Q: What surface does this 86-residue minibinder cover on its target, a DNA ligase ATP-dependent N-terminal domain-containing protein from an unclassified Mycobacterium?

Target: MLLLDVATTSDDVGSTSSRLTKVAHIAELLTRAAPDAAVVAIVVSWLSGELRQRQIGVGWAALRSRPPAASHPSLTVAGVDAAFSDIGGVSGKGAQARRAALLGSLLAAATDAEQTFLVRLAAPLRPGCRPPSPRRQP

Starting binder: GFRDILEELLEVFRRLAERNKDKRKLINAAAGFLRFMLRRRFGGDPDRAERIIRKIDAILDDYLKKGTDVDEFFDDLLEALDEEAA

Modelled complex:
């Protein structure tokens, strides 16, 4: 299954207000992924806004630094999931630079729509982040 | 309504699990996505969402330990949703 299939479904779901139509888009995608249960599990996680790796240790600066997009889709769901594990597994001195380089290589292989999806998925998310100190907000 | 939407999604997962050797991955994925849908729908009533989610987690744990029938797992999920929708 191509990453583009997931990115397209995410865009289609986001562009409709009909909950029934959203479910139909998701059902079609999952049915196409179904020969491989591991791919289904990855896709479900990504549509929920989550990585199995939880976080891959990239910052916003690395996510803003987008290389030119590929003209043709080539990335697979399983291949991207493995790339996330590789990025998350980088440790030691210079780890941030190495993660940024690996992310850059991944993004360079992605089409424009896929880059947008990957950046949103890899972004540090903070729904539970602490609000500003008591002196700042009413 | 929302219950009908969840039923349709669970039927998709049931059909996938029937056709797939790795049923445990699909069962985990179904439970995870159902939790996600409930938290988004009932974010304004977290106590209600968490009650349903605790039932889902118990049903999943029972399946993973006992290896119950896939159809029974999905039927139990639908029953848990009906109890909270009442």
């Amino acid at each position: 299954m191509l990453l583009l299939d997931v990115a397209t479904t995410s865009d289609d779901v986001g562009s409709t207000s009909s909950r029934l139509t959203k479910v139909a888009h998701i059902a079609e995608l999952l049915t196409r992924a179904a020969p491989d249960a591991a791919v289904v599990a990855i896709v479900v996680s990504w549509l929920s806004g989550e990585l199995r790796q939880r976080q891959i240790g990239v910052g916003w600066a690395a996510l803003r630094s987008r290389p030119p997009a590929a003209s043709h889709p080539s990335l697979t769901v399983a291949g991207v999931d493995a790339a996330f594990s590789d990025i998350g597994g980088v440790s030691g001195k210079g780890a941030q630079a190495r993660r940024a380089a690996l992310l850059g290589s991944l993004l360079a292989a992605a089409t424009d729509a896929e880059q947008t999806f990957l950046v949103r998925l890899a972004a540090p998310l903070r729904p539970g982040c602490r609000p500003p100190s008591p002196r700042r907000q009413p | 309504g929302f219950r009908d939407i969840l039923e349709e999604l669970l039927e998709v997962f049931r059909r996938l699990a029937e056709r797939n050797k790795d049923k445990r991955k699909l069962i985990n994925a179904a439970a995870g996505f159902l939790r996600f849908m409930l938290r988004r729908r009932f974010g304004g009533d977290p106590d209600r969402a968490e009650r349903i989610i605790r039932k889902i987690d118990a049903i999943l744990d029972d399946y993973l330990k006992k290896g119950t029938d896939v159809d029974e797992f999905f039927d139990d999920l639908l029953e848990a949703l009906d109890e909270e929708a009442a």

A: A mostly helical, hydrophobic patch including the target's Val23, Ala27, Leu30, Ala34, Ala37, Val40 and Val44, flanked by Arg19 and Ser48. The binder's first two helices and their connecting loop lie across it. All structures here, and all verdicts on binding, come from computation rather than measurement.

Q: What does Phe33Trp/Arg41Ile do in the binder?

A: It is predicted to bind more weakly. Originally, Phe33 rests against the target's Ile26 and Val44, and Arg41 lies near the similarly charged target Arg19. Tryptophan may be too bulky, but the variant cannot be placed reliably, so the cause is uncertain.

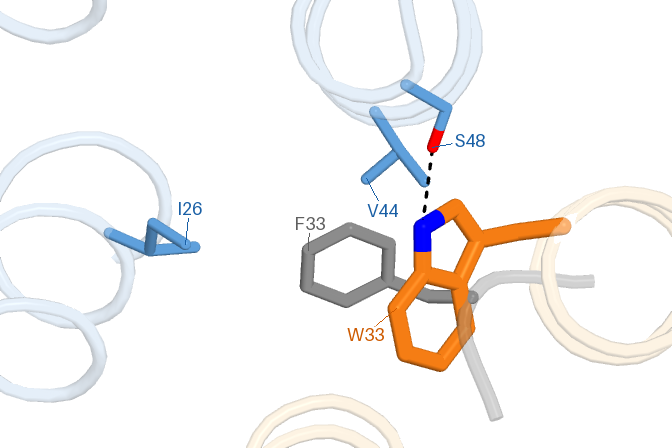
Phe33Trp by target Ile26, Val44 and Ser48, with the old side chain gray, the new one orange and target residues blue. Each close-up shows one of several predicted models, with close polar atoms joined by dashes; only those that persist from model to model count as bonds in the text.

Q: And Phe2Leu/Asp22Asn/Leu26Glu/Arg41Val?

A: This design comes out behind in the prediction, with no dependable binding position. The binder's Phe2 only grazes target Arg19, while Asp22 meets Ala37 and Leu26 meets Ala37 and Val40. Putting charged glutamate against those nonpolar groups is a plausible cost.

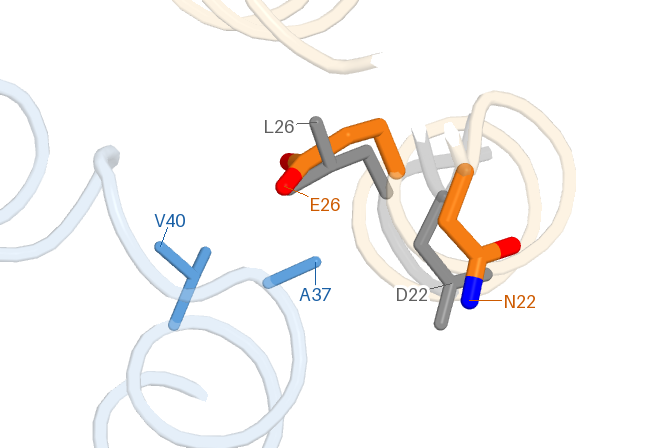
Leu26Glu and Asp22Asn, overlaid on the earlier pose, by target Ala37 and Val40.

Q: How does Ile5Met/Ala29Gly/Arg41Val fare?

A: It is predicted to be damaging, and its placement is unclear. The binder's Ile5 lies against target Arg19 and Val23, and Ala29 brushes Ala41 and Val44. Methionine is more flexible and glycine can loosen a helix, so either might contribute.

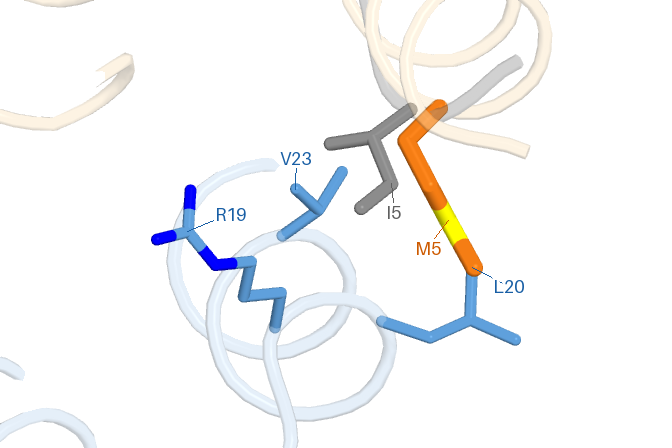
Ile5Met, overlaid on the earlier pose, by target Arg19, Leu20 and Val23.

Q: What about Leu16Ile/Asp61Ser?

A: The pair is predicted to bind much more tightly and becomes the best design so far. Isoleucine meets the same target residues as leucine, Leu30 and Ala34, and position 61, in the third helix, has no lasting target contact either way. Different branching may improve the fit, but the contacts do not explain the gain or separate the swaps.

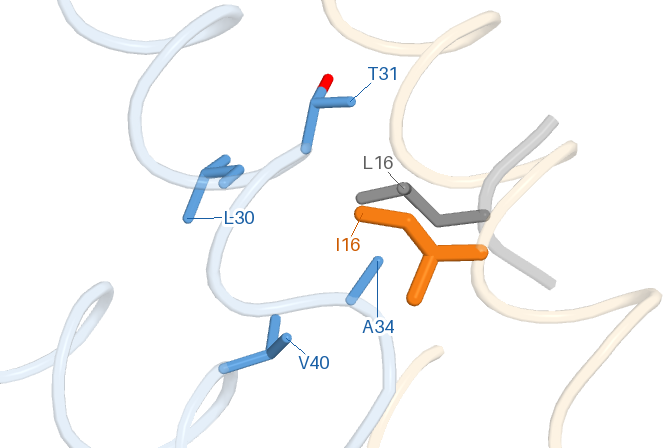
Leu16Ile by target Leu30, Thr31, Ala34 and Val40.

Q: On that background, what does Leu9Val/Val12Ala/Phe33Leu/Arg41Lys do?

A: It falls far behind in the prediction and has no clear docking position. The binder's Leu9 skims target Val23, Ile26 and Leu30, Val12 covers Ala27, and Phe33 covers Ile26 and Val44. Shrinking all three probably leaves gaps, while lysine keeps the positive charge at 41.

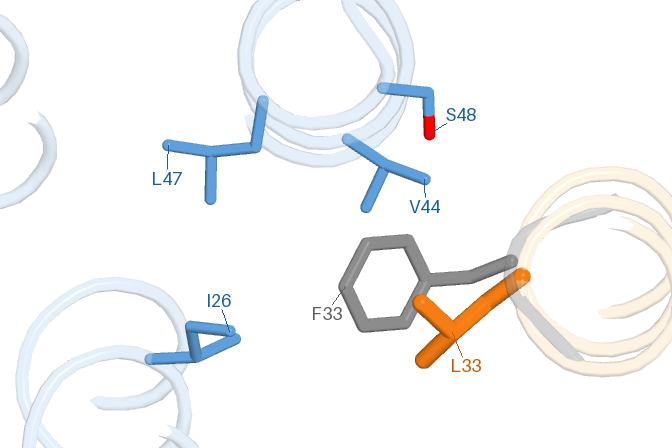
Phe33Leu, overlaid on the earlier pose, by target Ile26, Val44, Leu47 and Ser48.

Q: And Phe36Tyr alone?

A: It is predicted to be tolerated, with essentially no change, and is not kept. Both rings lie against target Ser48, and the added hydroxyl makes no evident new interaction.

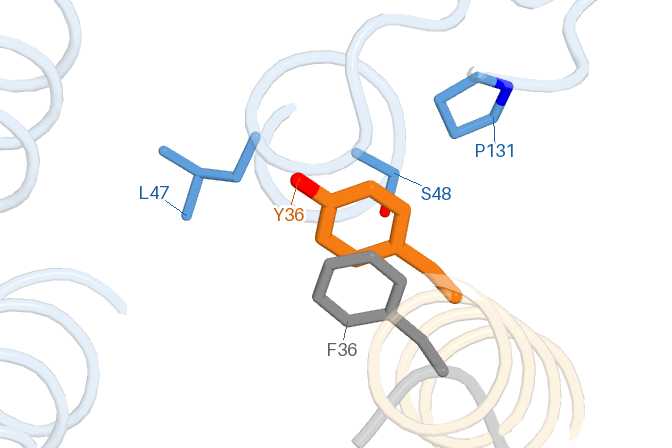
Phe36Tyr by target Leu47, Ser48 and Pro131.

Q: What happens with Lys25Val/Ala29Val?

A: Binding is predicted to be much weaker. In the best design so far, Lys25 stretches over target Ala37, Ala38 and Ala41, and Ala29 sits against Ala41 and Val44. The new contacts are uncertain, but valine may crowd position 29, and it suits helices less than either original residue.

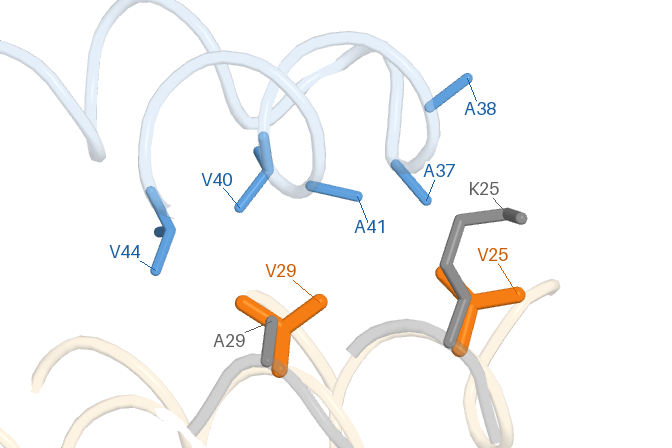
Lys25Val and Ala29Val by target Ala37, Ala38, Val40, Ala41 and Val44.

Q: How about Phe13Pro/Asn20Lys/Leu26Phe?

A: The set is predicted to be severely damaging, and no trustworthy complex emerges. It replaces the binder's Phe13 against target Leu30 and Val44, Asn20 with its hydrogen bond to the Ala34 backbone, and Leu26 against Ala37 and Val40. Proline probably disrupts the first helix, though any of the three could matter.

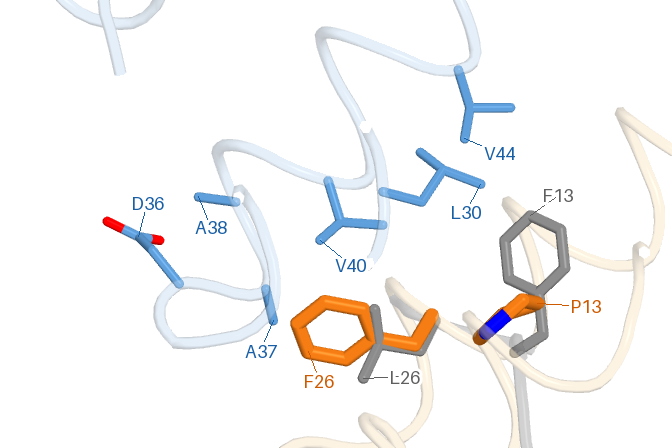
Leu26Phe and Phe13Pro, overlaid on the earlier pose, by target Leu30, Ala37, Val40 and Val44.

Q: And Phe2Ile/Ala29Val?

A: It comes out far behind in the prediction, without a reliable placement. The binder's Phe2 hardly reaches target Arg19, whereas Ala29 directly faces Ala41 and Val44. Two large losses now share Ala29Val, suggesting limited room there, although neither isolates it.

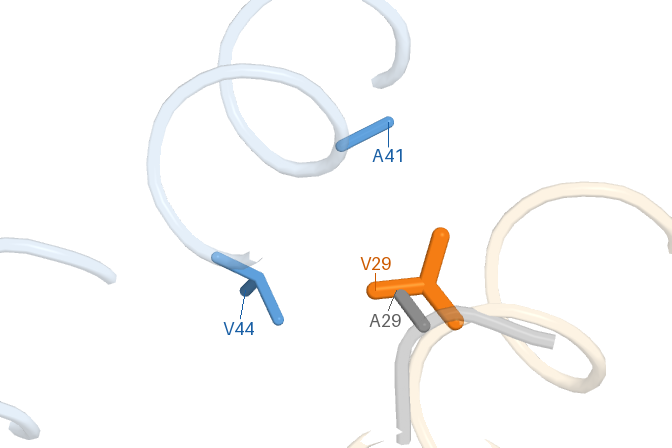
Ala29Val by target Ala41 and Val44.

Q: What does Leu26Ile do?

A: It is predicted to be advantageous and joins the best design so far. This second-helix position touches target Ala37 and Val40 both before and after. Isoleucine keeps leucine's size and hydrophobicity, so a better match in shape is the likely reason.

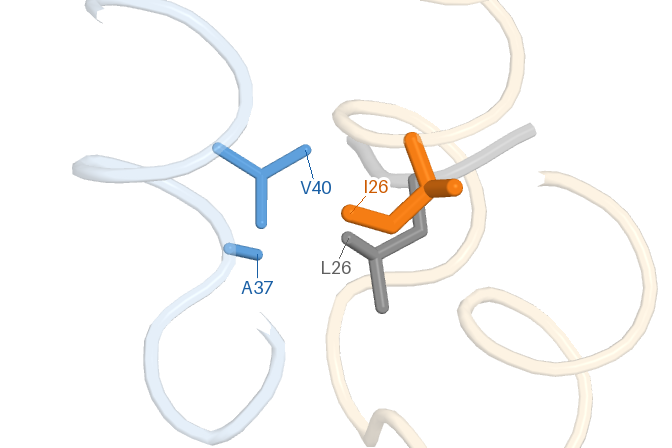
Leu26Ile by target Ala37 and Val40.

Q: And Ala29Pro?

A: This design is predicted to bind far more weakly. Proline touches target Ala41 as well as the Val44 that alanine meets, but the binder's Lys25 loses Ala38 and Ala41. Proline cannot donate a backbone hydrogen bond and may distort the second helix.

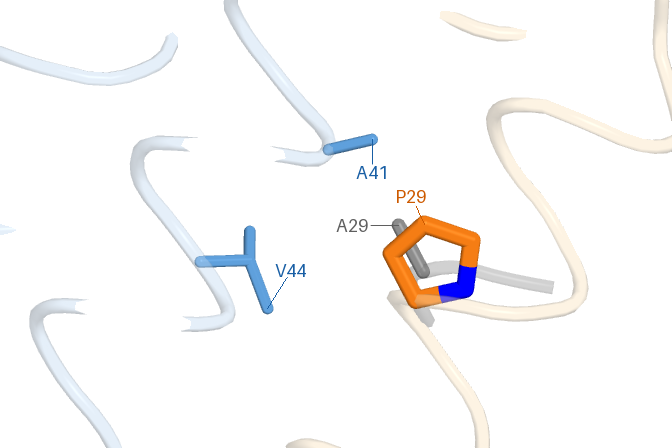
Ala29Pro by target Ala41 and Val44.

Q: What about Glu8Ile/Leu9Ala/Arg41Glu?

A: The prediction puts it far behind and leaves its position unresolved. The binder's Glu8 and Leu9 both rest on target Val23, so cutting Leu9 back may open a gap. Glutamate at 41 could complement target Arg19, but any benefit is hidden here.

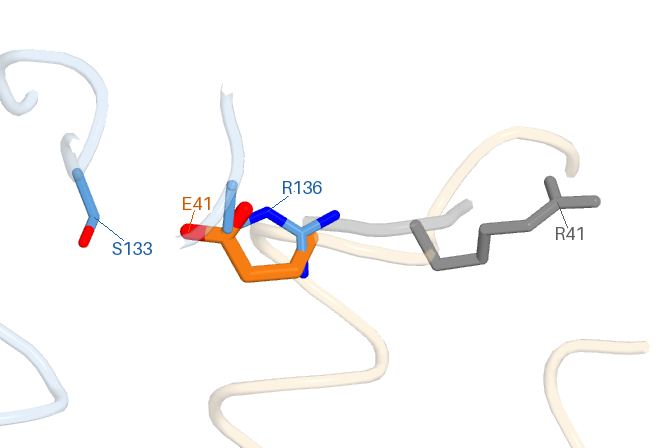
Arg41Glu, overlaid on the earlier pose, by target Ser133 and Arg136.

Q: How does Asp22Glu/Arg41Glu/Asp69Thr/Leu81Ile fare?

A: It comes out ahead in the prediction, and all four swaps carry forward. The binder's Glu41 forms a salt bridge with target Arg19, replacing a pairing of like charges, and Glu22 settles against Ala37, which aspartate only grazes. Positions 69 and 81 make no steady target contact, and Lys25 loses Ala38 and Ala41. The salt bridge is an appealing explanation, but it is not isolated.

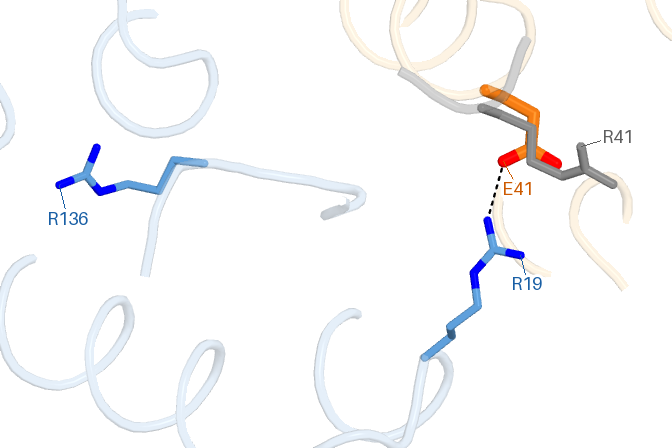
Arg41Glu by target Arg19 and Arg136.

Q: And Leu9Met/Val12Ala/Asn20Asp/Phe36Tyr?

A: It is predicted to be highly damaging, with no convincing bound arrangement. The binder's Leu9 covers target Val23 and Ile26, Val12 covers Ala27, and Asn20 bonds to the Ala34 backbone. Alanine offers less surface, and aspartate lacks asparagine's donor group. Phe36Tyr, by Ser48, is a less likely cause, being neutral alone.

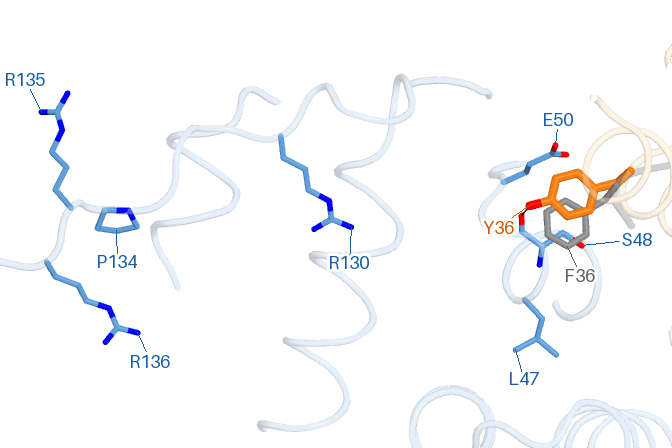
Phe36Tyr by target Leu47, Ser48 and Arg136.

Q: What does Lys25Ile/Phe36Tyr/Leu38Ile do?

A: It is predicted to bind more tightly and becomes the best design so far. The binder's position 25 still meets target Ala37, position 36 still meets Ser48, and position 38 still has no stable target contact. Isoleucine may suit the nonpolar Ala37 better than lysine, but the unchanged contacts cannot assign credit.

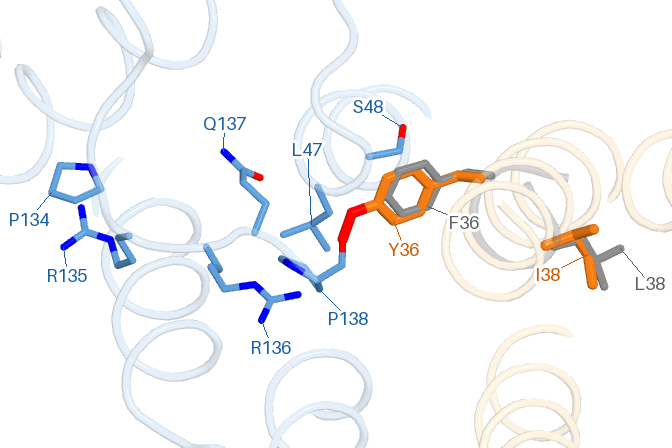
Phe36Tyr and Leu38Ile by target Leu47, Ser48 and Arg136.

Q: And Val12Leu?

A: Weaker binding is predicted, even though leucine reaches target Leu30 in addition to valine's partner, Ala27. The contacts alone do not explain the loss, but the longer side chain may crowd the first helix against the target.

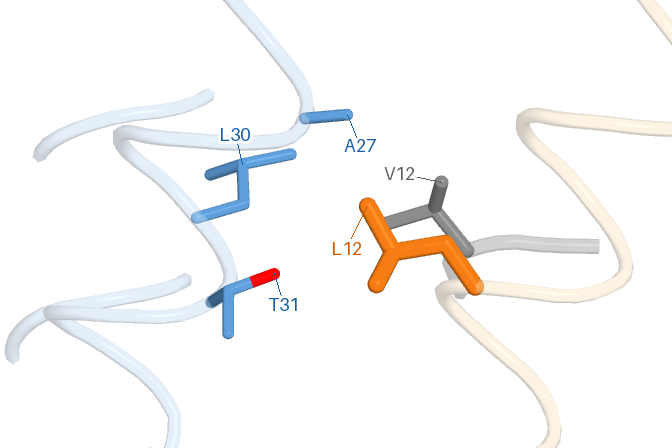
Val12Leu by target Ala27, Leu30 and Thr31.

Q: Which design is best overall?

A: The one carrying Leu16Ile/Asp22Glu/Lys25Ile/Leu26Ile/Phe36Tyr/Leu38Ile/Arg41Glu/Asp61Ser/Asp69Thr/Leu81Ile. It is predicted to bind much more tightly than the start, with a confidently modelled interface.

Final binder: GFRDILEELLEVFRRIAERNKEKRIIINAAAGFLRYMIRREFGGDPDRAERIIRKIDAILSDYLKKGTTVDEFFDDLLEAIDEEAA

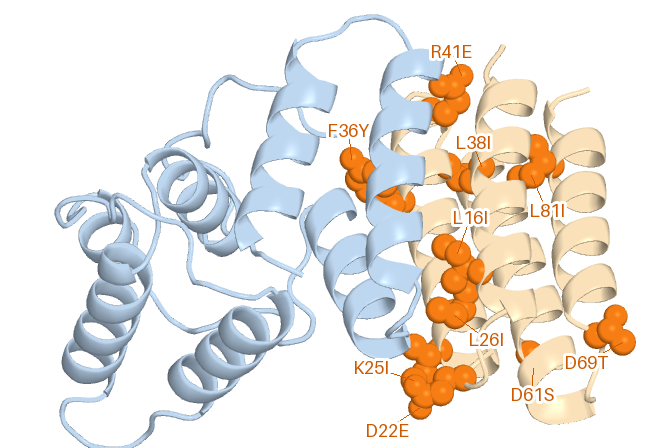
The final complex, with the target pale blue, the binder pale orange and side chains that differ from the start as orange spheres.

Q: What does this target want from a binder?

A: The predictions favor closely fitted hydrophobic side chains. On the binder's first helix, Ile5 covers target Arg19, Leu20 and Val23, Val12 covers Ala27, and Phe13 and Ile16 surround Leu30. On the second, Ile25 and Ile26 meet Ala37, small Ala29 faces Val44, and Phe33 spans Val44, Leu47 and Ser48. Position 36 takes phenylalanine or tyrosine.

Among polar groups, the favored design keeps Asn20 bonded to the target's Ala34 backbone and pairs Glu41 with target Arg19. The predictions argue against proline in these helices and leucine at 12. Less firmly, because those swaps come in groups, they discourage valine at 29, charge at 26, replacing Asn20, and shrinking Leu9, Val12 or Phe33.